Changes to a nanobody against a DUF86 domain-containing protein

The target was a DUF86 domain-containing protein from Actinomycetes.

Target sequence: MTSADLLAGLVRALDHLAELTALGRERFDADVLVRLAVERLWITAGNYAGAYRVAAGVEAGTEPWSELYGYRNVLAHMLPEEISDDRVWFETVERAQRLRDELPDYP

Starting nanobody, numbered sequentially along the chain: QVQLVESGGGLVQAGDSLRLSCAASGLTYILRAMGWFRQAPGREREFVASIRWSGKANYGTDSVKGRFAISRDNAKNTMYLQMNSLKPEDTAVYYCAAGRRKRLELSVDYWGQGTQVTVSS

Folding the sequences together gives this model.
């Protein structure tokens, strides 16, 4: 995959996160499939961010790539019982649109 | 799949203020920038101002700097253009615009229908 393809995939994952939070907190609380999708999308976004950083030659530790990959690592290594749904909700609402705004434009 | 609806235009006297609003609906989370263009009779449409989700603003010409201020309310998907010290040369149709790229002045994906601003002397 090209770096442009990887960036497009990252943007798509963040847009899906925004779409899911737009369903609202009540829907997130009521629907385990929505919660699982949010968690998986964050892991997907971090995977694209890690791959993009390497493909585009970006120095390790550079933002927003470091934050995206770091959050992926947190979620990927937690047991389901360790995951706070409340924390995931607040972090998704705070992070998804902010991180999207920090990305370069894709072609 | 994004709709933009302007409001707040009208007839005012030189020196007055107006605030334009633009409400975005539909797939608004794909937008990276929103802003305003204007078109006076017989002239080309010109960039006035843009704003990103972060609140970072960009302004077109020196003639609007210091008089116009763009802002946005992310919770409402609405942006505003505060126009102060209006002059007859500000008379134009003002168009809400939005884009999937940061540089709205270079690439617009969605347009509103426009709102008339008329400034009499």
């Amino acid at each position: 995959m090209t770096s442009a393809d990887l960036l497009a995939g990252l943007v798509r994952a963040l847009d899906h996160l925004a779409e899911l939070t737009a369903l609202g907190r009540e829907r997130f609380d009521a629907d385990v499939l929505v919660r699982l999708a949010v968690e998986r999308l964050w892991i997907t976004a971090g995977n694209y961010a890690g791959a993009y950083r390497v493909a585009a030659g970006v120095e390790a530790g550079t933002e927003p790539w470091s934050e995206l990959y770091g959050y992926r690592n947190v979620l990927a290594h937690m047991l389901p019982e360790e995951i706070s749904d409340d924390r995931v909700w607040f972090e998704t609402v705070e992070r998804a649109q902010r991180l999207r705004d920090e990305l370069p434009d894709y072609p | 799949q994004v709709q933009l609806v302007e409001s707040g235009g009208g007839l005012v006297q030189a020196g007055d203020s107006l605030r334009l609003s633009c409400a975005a609906s539909g797939l608004t989370y794909i937008l990276r920038a929103m802003g305003w263009f204007r078109q006076a009779p017989g002239r080309e449409r010109e960039f006035v101002a843009s704003i990103r989700w972060s609140g970072k603003a960009n302004y077109g010409t020196d003639s609007v700097k210091g008089r116009f201020a763009i802002s946005r309310d992310n919770a409402k998907n609405t942006m505003y253009l505060q126009m102060n010290s209006l002059k007859p040369e500000d008379t134009a149709v003002y168009y809400c615009a939005a884009g999937r790229r940061k540089r709205l002045e270079l690439s617009v994906d969605y347009w509103g229908q426009g709102t008339q601003v008329t400034v009499s002397s």

All structures and effects were predicted by computation, and none was measured in an experiment.

Trial 1 made the change S54R in the binder's CDR2, and predicted binding was about the same. Serine had hydrogen-bonded to target D101, whereas arginine rested against it. The pose shifted, with CDR1 gaining some contacts and losing others. The starting design remained the template, the best design so far, on which each trial was built.

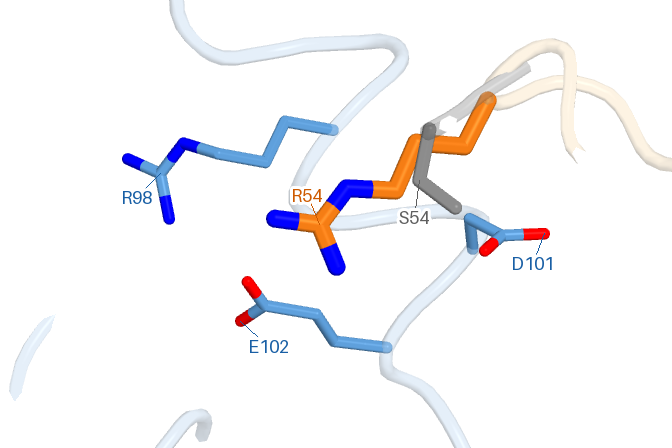
S54R, with the old side chain in gray, the new one in orange, and target R98, D101 and E102 in blue. Throughout, dashed lines are the polar contacts of just the one model drawn; a bond that most other predictions lack is treated as absent in the text.

Trial 2, S54K, was predicted to impair binding severely. The serine that bonded to target D101 was gone, and the nanobody could not be placed reliably. Since arginine had been tolerated, length and positive charge alone do not explain this.

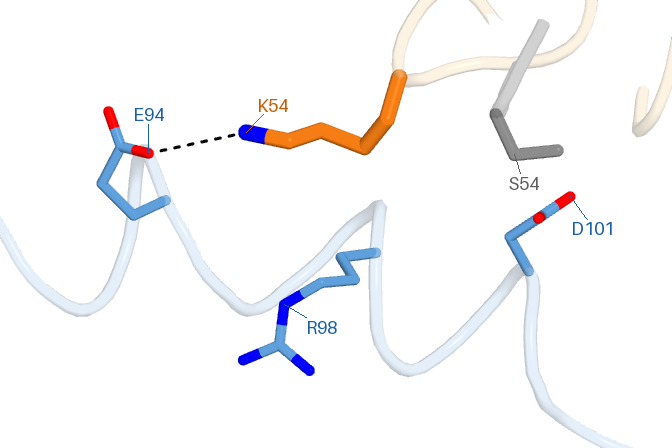
S54K beside target E94, R98 and D101.

Trial 3 combined I30V with K102D and was expected to give a much weaker binder. The backbone of binder I30 had bonded to target R100, while K102 in CDR3 had bonded to the target's L103 backbone and lain against its D105. No dependable complex emerged. An aspartate may have repelled D105, though the changes were not separated.

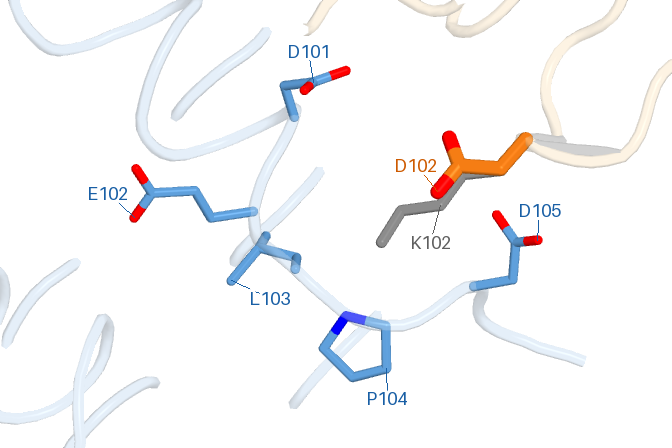
K102D overlaid on the template's pose, with target D101 through D105.

Trial 4 paired I30S with S54G and was predicted to improve binding. Binder position 30 lost its backbone bond to target R100 and only grazed target Y106, while G54 bonded to target D101 through its backbone. Binder T28 gained a backbone bond to target R100, and binder Y29 left target A18 and E19 for R12, adding a backbone bond to Y106. Smaller side chains may have let the loops settle differently. Both changes entered the template.

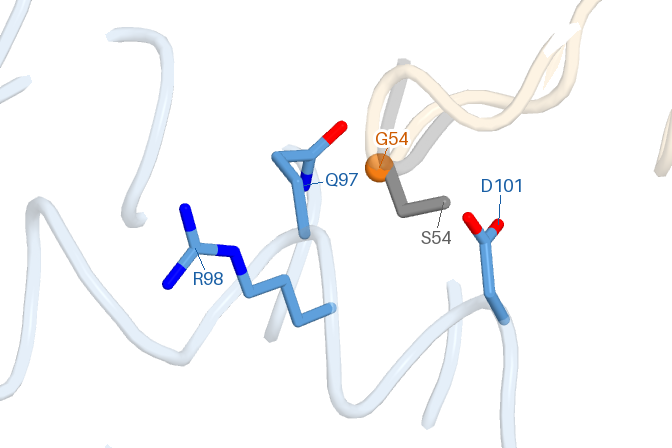
S54G near target Q97, R98 and D101, with the earlier binder overlaid on the variant's pose.

In trial 5, Y29P and W53R were expected to hurt greatly. Binder Y29 had lain against target R12 and binder W53 against target R100, and without them the binding mode became uncertain. Aromatic rings sit well against arginines, whereas an added arginine risks repulsion.

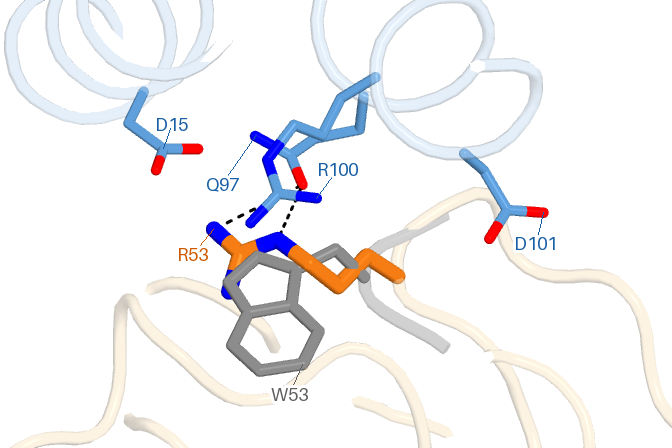
W53R with target D15, Q97, R100 and D101.

Trial 6 introduced M34L, W53S and V108P, which were predicted to impair binding sharply. Of the original residues, only W53 had steadily touched the target, at R100 and D101. Losing its broad ring could explain why no clear pose formed, but the other changes might have disturbed the nanobody's own structure.

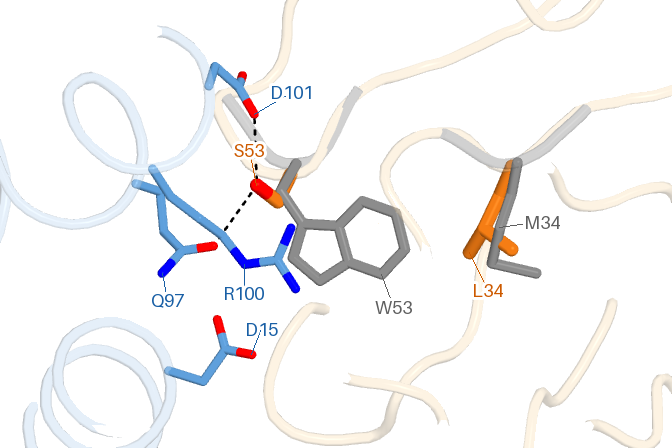
W53S and M34L, with target D15, Q97, R100 and D101.

With T28I and R32G, the trial 7 design was expected to be a far weaker binder. Binder T28 had bonded to target R100. Binder R32 had hydrogen-bonded to the backbone of target R100, L103 and P104, where a helix ends and exposed carbonyls should welcome an arginine. Glycine has no side chain to reach them, a plausible reason that the complex was left undefined.

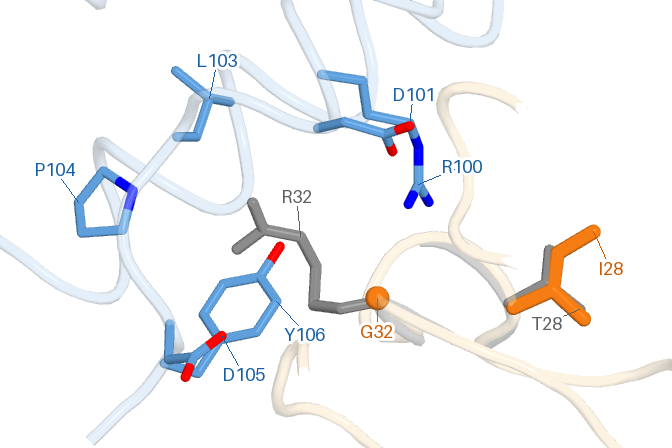
R32G and T28I overlaid on the template's pose, with target R100, L103, P104 and Y106.

Trial 8 brought together T28D, L31F and G55I, and the set was expected to hurt badly. Binder T28 and L31 had made backbone bonds to target R100, and G55 had brushed target D101. Added bulk may have displaced the loops, but the variant's placement was too uncertain to tell.

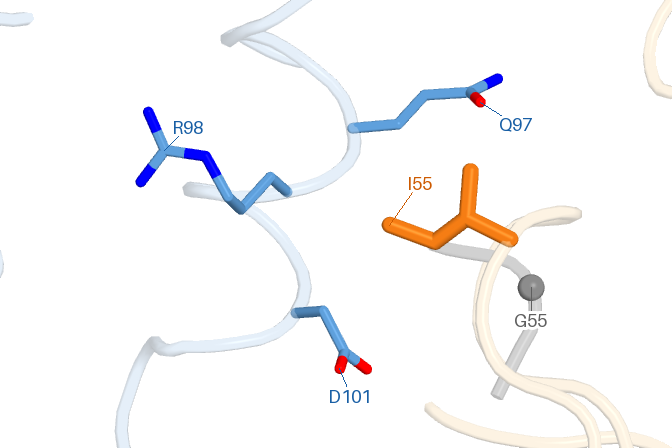
G55I near target Q97, R98 and D101.

Trial 9, G54D with R101H, was predicted to impair binding heavily. Binder G54 had bonded to target D101, and binder R101 had rested on target D105. No reliable pose remained. Adding an acid and giving up a positive charge both seem ill suited to these aspartates.

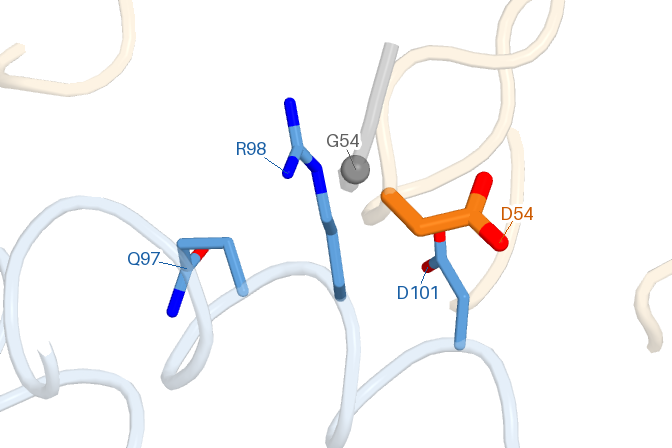
G54D overlaid on the template's pose, with target Q97, R98 and D101.

Trial 10 made T28N, R52G and K102L, and a much weaker binder was expected. Binder T28 had contacted target R100, and R52 had leaned on target D101. Binder K102 had donated hydrogen bonds to the backbone of target D101 and L103, which a leucine side chain cannot do. That loss may be why the model did not settle on an interface.

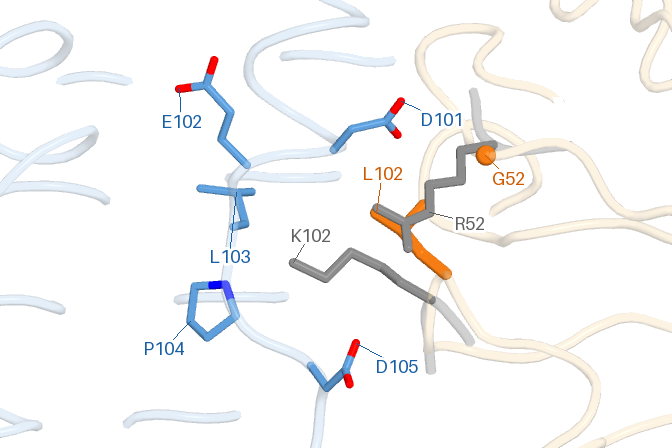
K102L and R52G overlaid on the template's pose, with target D101 through D105.

In trial 11, the binder changes R32L, R52K and R100L were expected to hurt severely. R52 had touched target D101, and binder R100 had only skimmed the target's tail. The variant could not be positioned with confidence, perhaps chiefly because leucine could not replace the bonds from R32 to the target backbone.

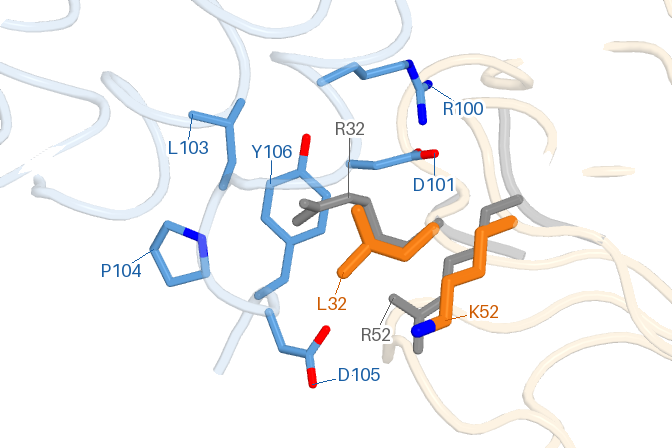
R32L and R52K overlaid on the template's pose, with target R100, D101, L103 and P104.

Trial 12 combined L31I, R52G and L106E, giving what was expected to be a stronger binder. I31 kept the backbone bond to target R100, G52 hardly reached target D101, and binder position 106 had no steady contact before or after. Elsewhere, binder Y29 gained contact with target V11 and binder R101 formed a salt bridge with target D105, gains that may have outweighed the loss of binder T28's bond to target R100. All three changes joined the template. R52G was thus tolerable in this company, pointing suspicion in trial 10 toward the other changes.

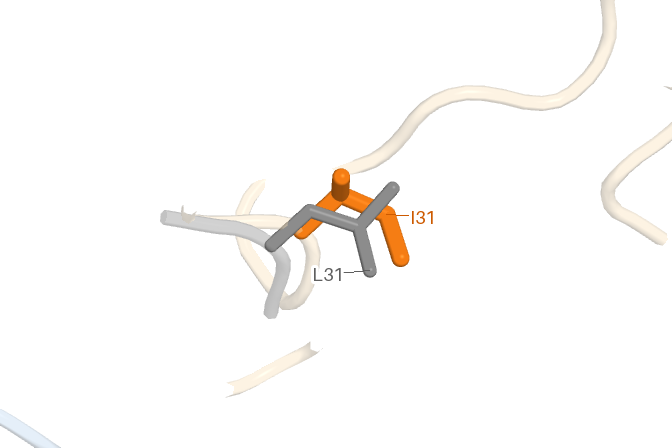
L31I, with no target residue close enough to be drawn.

Trial 13, I31N alone, was predicted to impair binding greatly. I31 had bonded to target R100 through its backbone, which asparagine also has, so that contact does not explain the loss of a clear pose. A hydrophobic side chain here may support the shape of CDR1.

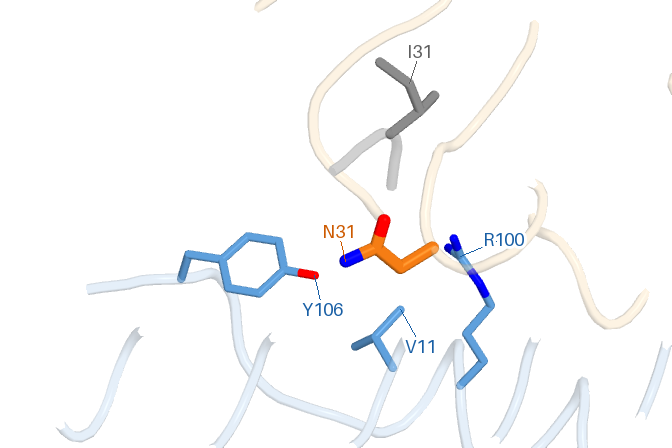
I31N overlaid on the template's pose, with target V11, R100 and Y106.

Trial 14 tested W53R by itself, and it was expected to hurt badly. Tryptophan had lain against target Q97 and R100, with a backbone bond to D101, while arginine gave no trustworthy complex. Together with trials 5 and 6, this suggested that the site favors a broad, uncharged ring.

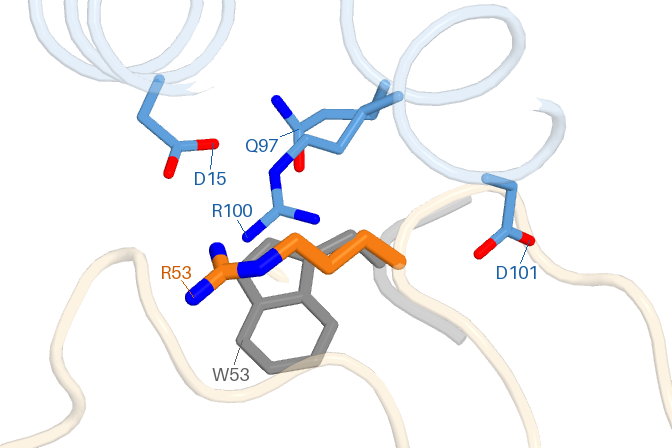
W53R beside target D15, Q97, R100 and D101.

Y29F and K102N, in trial 15, were expected to make a far weaker binder. Binder Y29 had covered target A8, V11 and R12, and K102 had bonded to the backbone of target D101 and L103. The new arrangement was unresolved. Phenylalanine keeps the ring, whereas asparagine lacks lysine's reach and charge, so K102N seems the likelier cause, although it was not isolated.

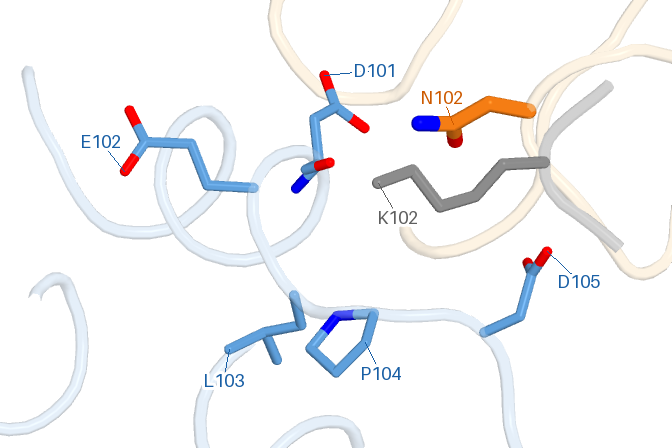
K102N overlaid on the template's pose, with target D101 through D105.

Trial 16 put R32L, G54D and R100K into the binder and was predicted to impair binding sharply. Binder R100 had made only glancing contact, but the other changes removed R32's bonds to the target backbone and set an acid by target D101. Either could account for the lack of a dependable pose.

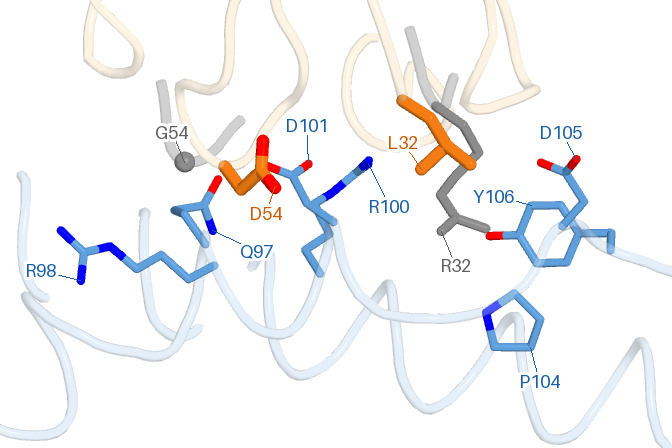
R32L and G54D overlaid on the template's pose, with target R100, D101, P104 and Y106.

Trial 17, T28S, was expected to help. Threonine had only brushed target D15 and R100, and serine restored the backbone bond to target R100 lost in trial 12. Removing the methyl group may have let the main chain approach more easily. The change was carried into the template.

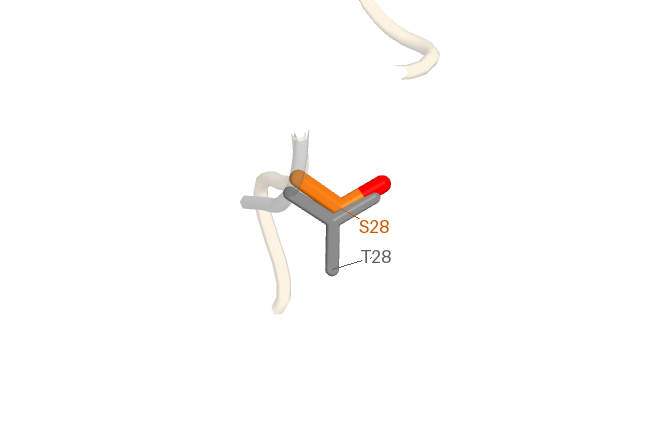
T28S, with no target residue near enough to be drawn.

Trial 18 introduced S30R, G52N and G54E, and the result was expected to be a much weaker binder. Binder S30 and G52 had lightly touched target Y106 and D101, respectively, and G54 had bonded to D101. No convincing complex formed. Crowding, or repulsion between the glutamate and target D101, may have been responsible.

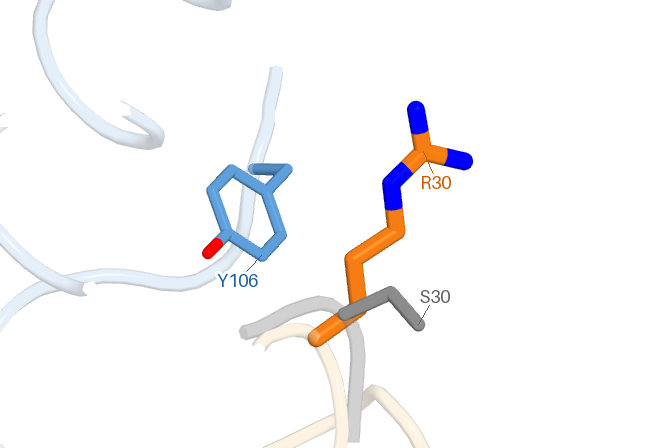
S30R overlaid on the template's pose, with target Y106.

Trial 19, Y29P alone, was predicted to impair binding severely. Proline still touched target V11 and R12 and kept the backbone bond to target Y106, but it no longer reached A8. Its small ring probably covered this helix less well and may also have constrained CDR1.

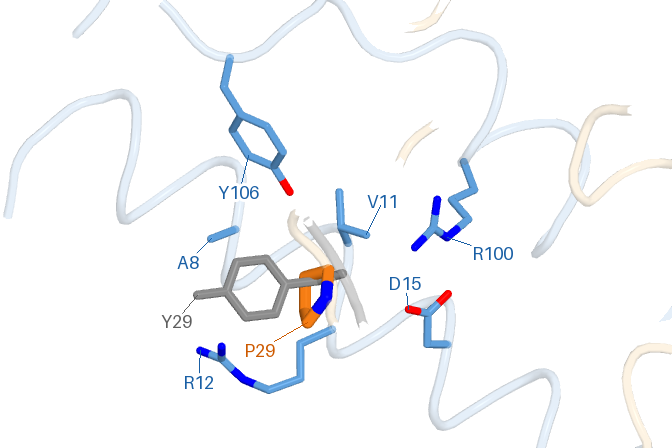
Y29P with target A8, V11, R12 and Y106.

The best design was that of trial 17, carrying T28S, I30S, L31I, R52G, S54G and L106E. It was expected to be a far stronger binder than the starting nanobody.

Final sequence: QVQLVESGGGLVQAGDSLRLSCAASGLSYSIRAMGWFRQAPGREREFVASIGWGGKANYGTDSVKGRFAISRDNAKNTMYLQMNSLKPEDTAVYYCAAGRRKRLEESVDYWGQGTQVTVSS

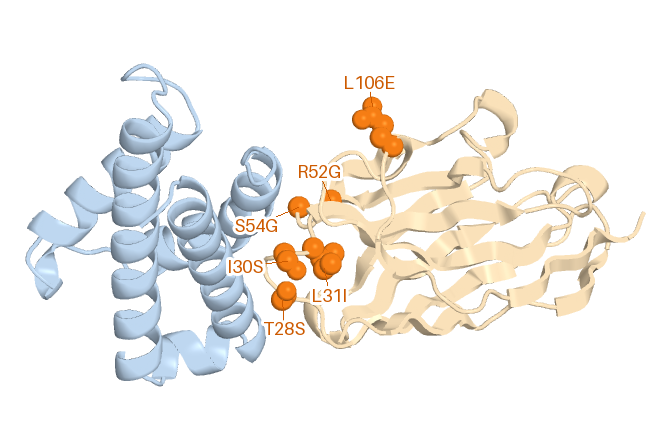
The final complex, with the target in pale blue, the binder in pale orange, and side chains that differ from the start as orange spheres.

Against this target, the predictions favored a binder that grips the end of the last helix and the tail beyond it. Long, positive side chains suited that region: binder R32 and K102 bonded to the target backbone, and binder R101 paired with target D105. Aromatic rings supplied packing, with binder Y29 on target A8, V11 and R12, and binder W53 on target Q97 and R100. Backbone bonds to target R100 and D101 came from a small S28, a hydrophobic I31 and G54.

The predictions most clearly disfavored proline at binder position 29, asparagine at 31, arginine at 53 and lysine at 54, each tested alone. On the less direct evidence of combined changes, they also favored keeping R32 and K102, leaving positions 30 and 52 small, and avoiding acids at 54 and 102, next to the target's aspartates.